# Fitting a helical minibinder to a SnoaL-like polyketide cyclase

How do you get a few short helices to hold onto a surface that mixes greasy side chains, proline-rich loops and scattered acids? Nonpolar groups need a close fit, while any polar group that gets buried needs a partner to replace the water it loses. That is the problem a 67-residue minibinder faces at this site on a SnoaL-like polyketide cyclase from Burkholderiaceae.

Target sequence: MQADQLTQAAAREAVERLYRAFSGKDVALLREAVTPDWEYLPEPPGQASGPDQMIPIFADLASALPDMRIEILDMLIQDHRVGVRAEVSGTQSGPLMGIAATKKAIRFAIHSFHEVRDGRVSKTWHLEDWLSVFRQLDAVPPGVNPPA

Starting binder: SAEVLRRLVEAIEEAAENGDELYFYYVYQFFRLFSSMPEEEREENAEYKEEFREIVREAQRRSRRQR

Folding the sequences together gives this model.
Amino acid sequence: MQADQLTQAAAREAVERLYRAFSGKDVALLREAVTPDWEYLPEPPGQASGPDQMIPIFADLASALPDMRIEILDMLIQDHRVGVRAEVSGTQSGPLMGIAATKKAIRFAIHSFHEVRDGRVSKTWHLEDWLSVFRQLDAVPPGVNPPA
Amino acid sequence: SAEVLRRLVEAIEEAAENGDELYFYYVYQFFRLFSSMPEEEREENAEYKEEFREIVREAQRRSRRQR
């Protein structure tokens, strides 16, 4: 009971720091939240591990979604593994994945699994609902992905 | 590498023209690959980033006209 509660509390805190770092596009906080060998999966070929892989991505997000917030909707913890259902919201004020700024508010789901090691996140399997983002921003080419 | 970026730009443009659902896959792959490059390499390949942005922007304009 007590040891299991302490393990869950440590895992929750580690993951919460990770999400604060992403929400704030805060590389310094990210370096505290993840291990030096942190994997952000799936990786492009040749992607270096560790928190610094996120520097260019955080820069892009800061330009595109300066008011971005991430809300954790569910967190399930078993031992060193954590599942998170979250929602990202923000106003698209700059280019996002090639999509020219629209000033539209967007809201989309992200689902992730994490592993926690020594009080820090060591692996993240991420999935974002980018199709929803393209639809919200009117960026789906004609004939691609027929309307729902 | 520059070769992979070039092939992705070509694939994105073709997919947009043909209504190919792989469009989203190629767009995401370009974004992740370009973002994973060191700053010097990104600067060397800036022309492909501009082509990528123009293709996506044109798709965005076409989508708005369809509405």

Every structure and binding outcome here is computed, and none is measured. Each mutant is made from the running best, initially the starting binder, and compared with it.

## 1. Y23Q

Modelled with the target, the Y23Q mutant is seemingly a far weaker binder. Tyr23, on the binder's second helix, rests against target Pro141, whereas the glutamine version yields no reliable bound arrangement. Aromatic rings pair well with proline, so losing that flat face is a plausible cause.

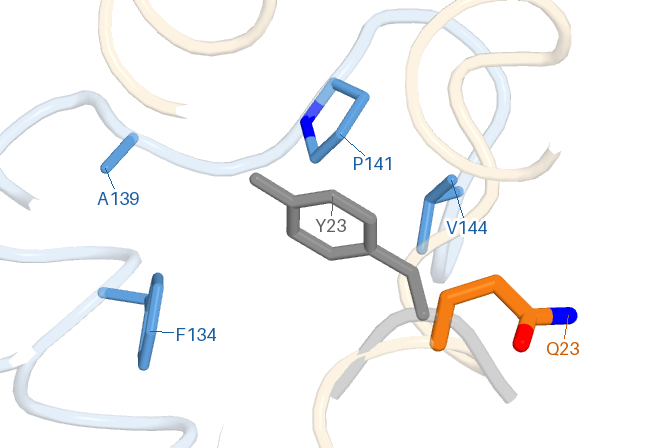
Y23Q overlaid on the earlier pose, with the old side chain gray, the new one orange, and target Phe134, Ala139, Pro141 and Val144 blue. Each close-up shows one of several predicted models, with close polar atoms joined by dashes; some don't hold up in repeat predictions, and the text doesn't count them.

## 2. F24V

The predicted verdict on F24V is a greatly improved binder. Phe24, on helix 2, meets target Leu131, Phe134, Val140 and Val144. Valine keeps Leu131 and Phe134 and trades the loop valines for Trp130. Binder Tyr23 also gains target Phe134, and binder Phe31 reaches target Asp60, suggesting that a smaller hydrophobic group lets the whole helix sit better. This mutant becomes the running best.

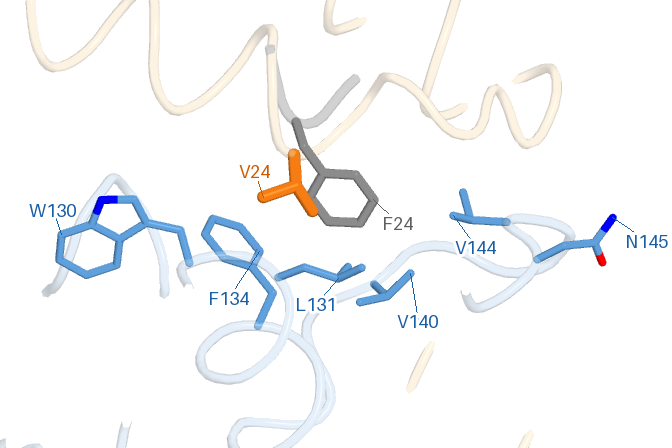
F24V among target Trp130, Leu131, Phe134, Val140 and Val144.

## 3. R32K

Taken on its own, R32K is predicted to disfavor binding. Arg32, on helix 2, lies against target Pro44 and hydrogen bonds to His126 and the backbone of Pro42. Lysine only grazes Pro42. Since the positive charge is preserved, what matters is probably arginine's reach and its flat array of hydrogen bond donors.

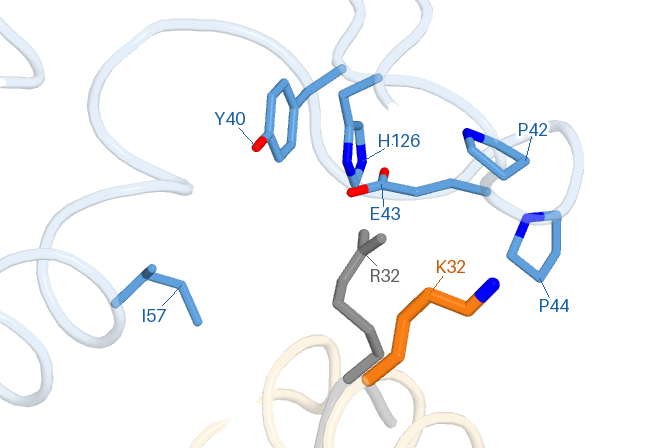
R32K beside target Tyr40, Pro42, Pro44 and His126.

## 4. R32I

Computed binding by the R32I mutant trails far behind that of the running best. Isoleucine retains the packing against target Pro44, but its side chain cannot hydrogen bond to Pro42 or His126. Together with the lysine result, this suggests that neither charge nor packing alone replaces arginine, which stays.

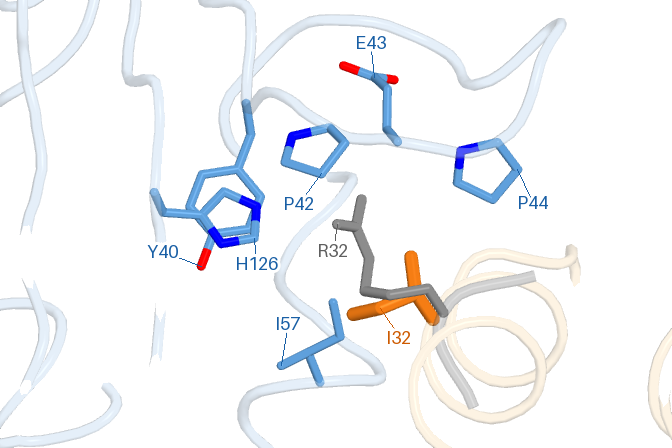
R32I beside target Tyr40, Pro42, Pro44 and His126.

## 5. S36L

The S36L mutant's predicted affinity is much lower than that of the running best. Ser36, on helix 2, only brushes target Pro44 and Gln47, yet with leucine there the binder cannot be placed with confidence. There may be too little room beside this target loop for a bulky group.

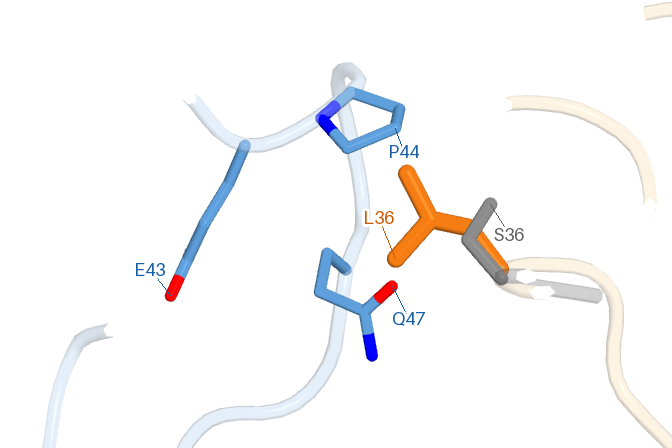
S36L overlaid on the earlier pose, near target Glu43, Pro44 and Gln47.

## 6. E21A

In the modelled complex, the E21A mutant seems about as good a binder as the running best. Glu21 sits in a binder loop and skims target Val144 and Asn145, while alanine skims only Val144. The carboxylate apparently contributes little at this edge. The mutation is not carried forward.

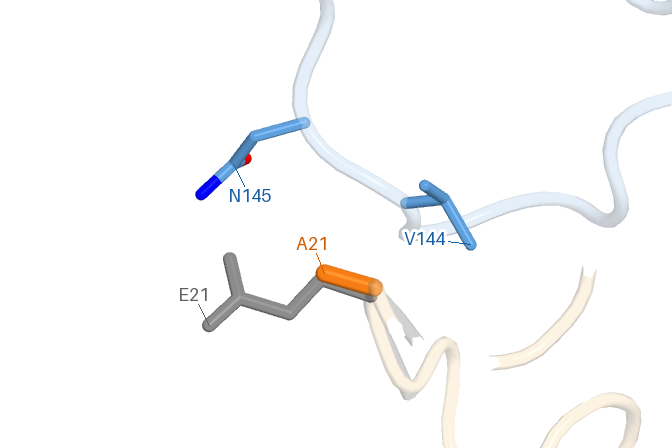
E21A next to target Val144 and Asn145.

## 7. Y28L

For Y28L, the computed verdict is a badly impaired binder. Tyr28, on helix 2, sits against target Met97 and Trp130, both good partners for an aromatic ring. The leucine mutant has no dependable docked structure, so its contacts cannot be read, but hydrophobicity alone seems insufficient here.

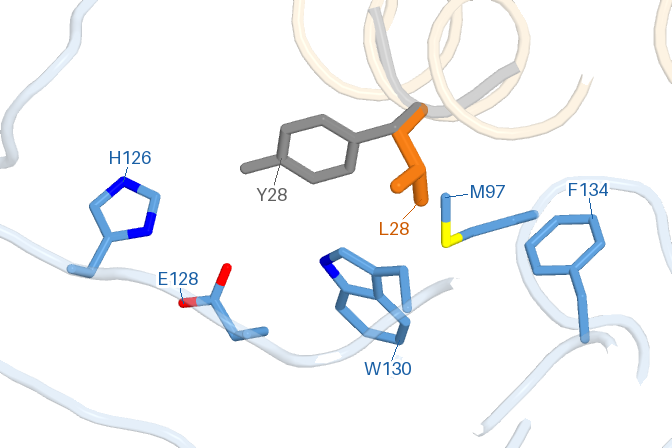
Y28L overlaid on the earlier pose, with target Met97, His126, Glu128, Trp130 and Phe134.

## 8. Y23N

By itself, Y23N is predicted to disfavor binding strongly. In the running best, binder Tyr23 spans target Phe134 and Pro141, and with asparagine no convincing complex emerges. Both amides fare poorly at this position, which points to a need for a broad, largely nonpolar face.

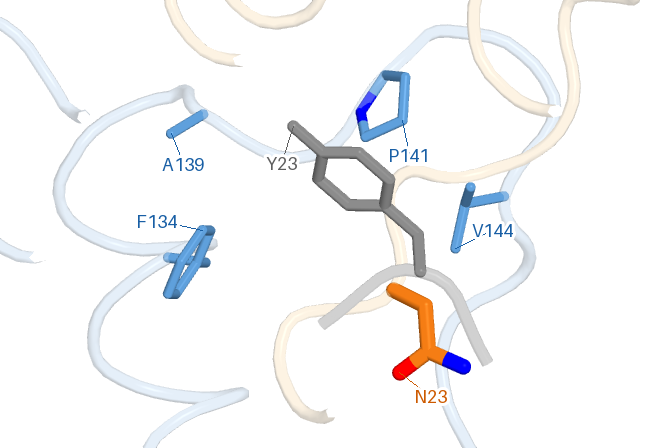
Y23N overlaid on the earlier pose, with target Phe134, Ala139, Pro141 and Val144.

## 9. Y28E

Predicted binding by the Y28E mutant resembles that of the running best. Like tyrosine, glutamate lies against target Met97 and Trp130, but it brings a negative charge close to target Glu128, and binder Arg32 loses its hydrogen bond to target His126. Both changes look unfavorable, so the contacts do not explain the tie. Tyr28 stays.

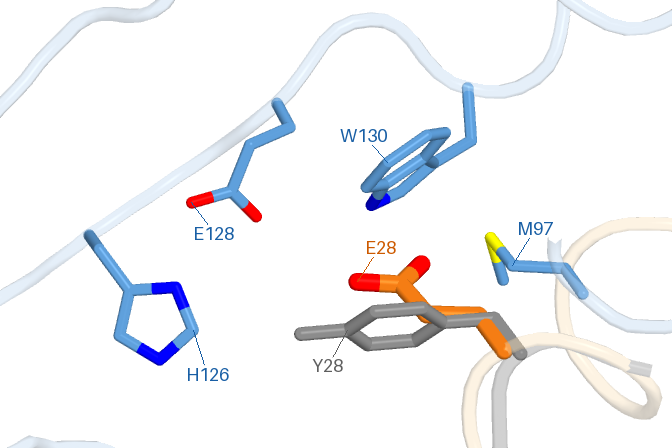
Y28E among target Met97, His126, Glu128 and Trp130.

## 10. F31W

The F31W mutant's modelled affinity is higher than that of the running best. Phe31, on helix 2, contacts target Asp60 and Met97. Tryptophan keeps Met97, extends to Ile57 and Trp130, and hydrogen bonds to Asp60. Elsewhere, binder Ser35 gains target Ile57, while binder Phe52 loses target Gly98.

The indole probably suits this mixed patch because it offers a larger nonpolar surface along with an NH for the acid. The running best now carries F24V and F31W.

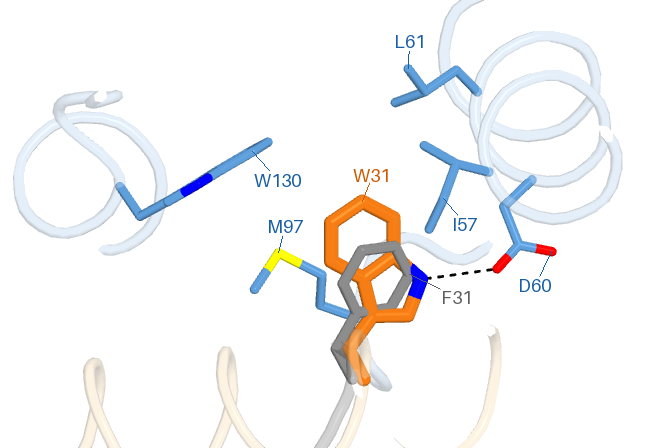
F31W among target Ile57, Asp60, Leu61, Met97 and Trp130.

## 11. Y28Q

Modelled with the target, the Y28Q mutant is seemingly a weaker binder. Glutamine keeps tyrosine's partners, target Met97 and Trp130. Binder Arg32 loses the packing against target Tyr40 that it has in the running best, although binder Ser35 and Ser36 gain hydrogen bonds to target Asp60 and Gln47, respectively, and binder Phe52 regains target Gly98. These mixed changes give no clear cause, and they show that extra hydrogen bonds need not improve a prediction.

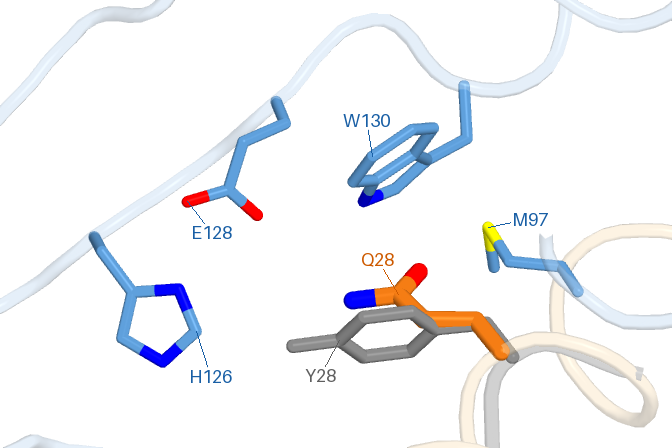
Y28Q among target Met97, His126, Glu128 and Trp130.

## 12. R57L

The predicted verdict on R57L is a roughly equivalent binder. Arg57, on helix 3, makes glancing contact with target Pro95, Gly98 and Ala100, whereas leucine settles against Ala100. However, binder Val27 and Trp31 lose target Met97 and Trp130, respectively, binder Arg32 loses its bond to the target's Pro42 backbone, and binder Arg67 approaches the similarly charged target Lys104. The local gain may be offset by these distant costs. Arg57 stays.

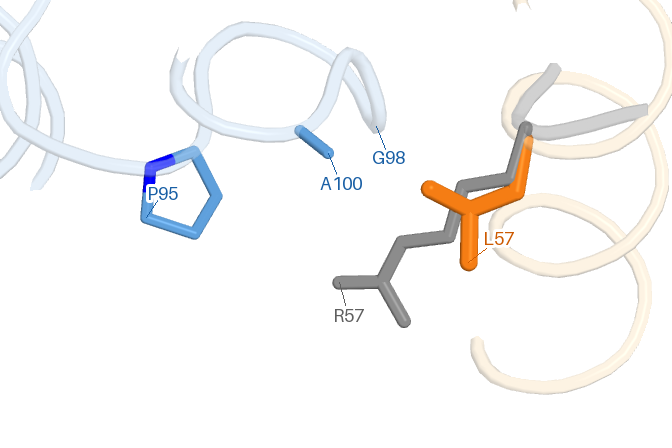
R57L near target Pro95, Gly98 and Ala100.

## 13. L33D

Taken alone, L33D is expected to disfavor binding heavily. Leu33, on helix 2, hardly reaches target Pro44, yet the aspartate mutant finds no trustworthy placement. That faint contact cannot readily account for the drop. Aspartate is a poor helix former and may disturb the binder's own fold.

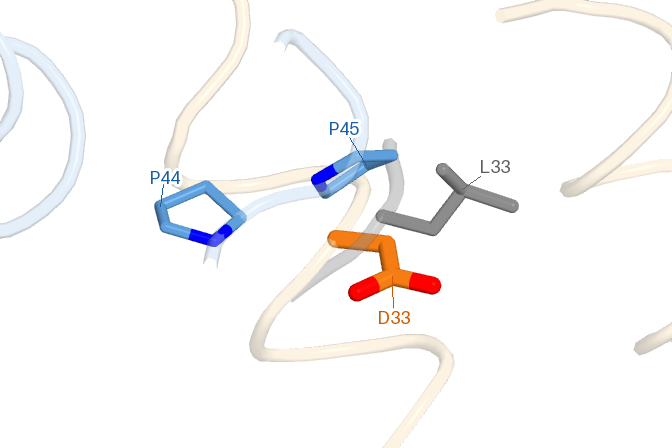
L33D overlaid on the earlier pose, near target Pro44 and Pro45.

## 14. Q66A

Computed binding by the Q66A mutant is close to that of the running best. Gln66, at the end of helix 3, leans on target Pro142, and alanine does the same. The amide therefore looks dispensable, but with no clear gain the mutation is not kept.

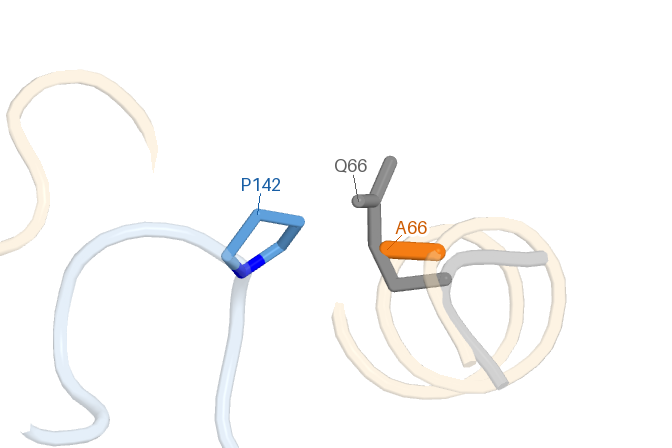
Q66A beside target Pro142.

## 15. A16V

The A16V mutant's predicted affinity is far lower than that of the running best. Ala16, on helix 1, tucks against target Pro141, but valine makes no consistent target contact. Helix 2 suffers too, with binder Trp31 leaving target Trp130, Ser35 leaving target Ile57, and Arg32 losing its bond to target His126. The branched side chain may crowd a tight spot and shift the helices.

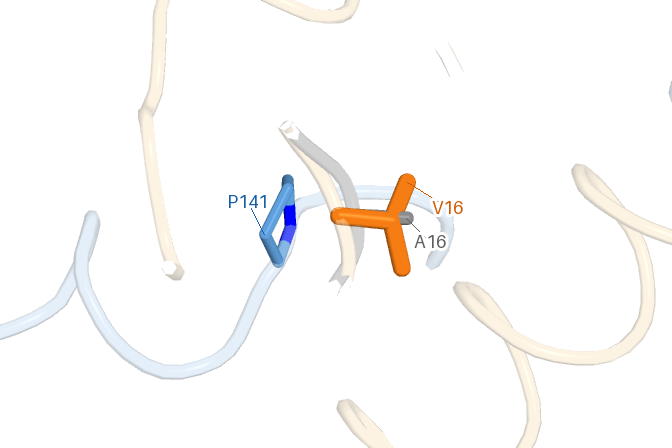
A16V beside target Pro141.

## 16. Y28L

Modelled again, now with Trp31 present in the binder, Y28L seemingly gives a weaker binder. This time leucine does occupy tyrosine's place against target Met97 and Trp130. Binder Val27 and Trp31 lose those same partners, respectively, while binder Ser35 and Ser36 gain hydrogen bonds to target Asp60 and Gln47. Leucine may fit less well with its neighbors, and the milder penalty than in mutant 7 suggests that its cost depends on the surrounding sequence.

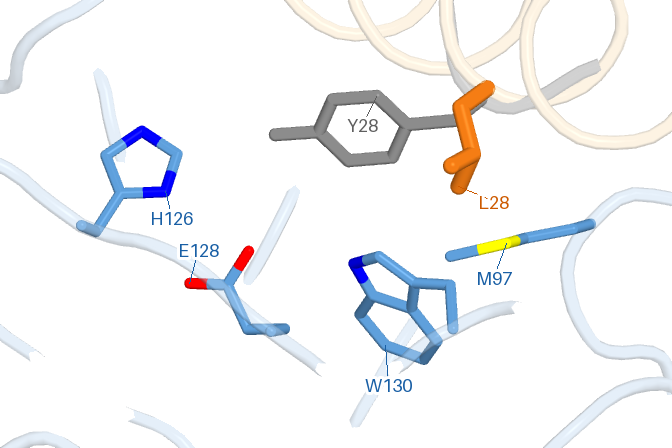
Y28L among target Met97, His126, Glu128 and Trp130.

## The resulting design and what the target wants

The overall best carries F24V and F31W, and is predicted to bind far better than the starting binder, with a confidently modelled interface.

Final binder: SAEVLRRLVEAIEEAAENGDELYVYYVYQFWRLFSSMPEEEREENAEYKEEFREIVREAQRRSRRQR

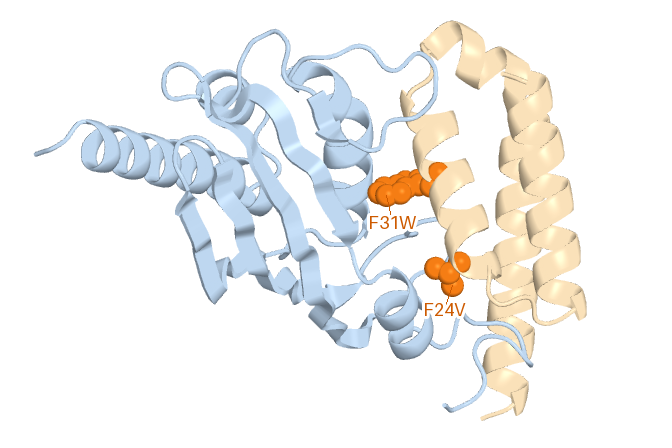
The final complex, with the target pale blue, the binder pale orange, and the F24V and F31W side chains as orange spheres.

The predictions favor an interface centered on binder helix 2. They prefer an aromatic ring at position 23 against target Phe134 and Pro141, and a compact hydrophobic group at 24 against target Trp130, Leu131 and Phe134. Tryptophan at 31 covers target Ile57, Met97 and Trp130 while bonding to Asp60, and arginine at 32 links the target's Pro42 backbone with His126. Tyrosine is the safest choice at 28, although glutamate ties with it in the Phe31 background.

On helix 1, the small Ala16 is favored beside target Pro141. Helix 3 adds packing and hydrogen bonds from Gln60 and Ser63 to the target backbone, neither of which is tested by mutation here. Binder positions 21, 57 and 66 tolerate the substitutions tried.

The predictions argue against extra bulk at binder positions 16 and 36, amides at 23, leucine or glutamine at 28, lysine or isoleucine at 32, and aspartate at 33. As positions 33 and 36 suggest, light contact with the target does not make a residue safe to change.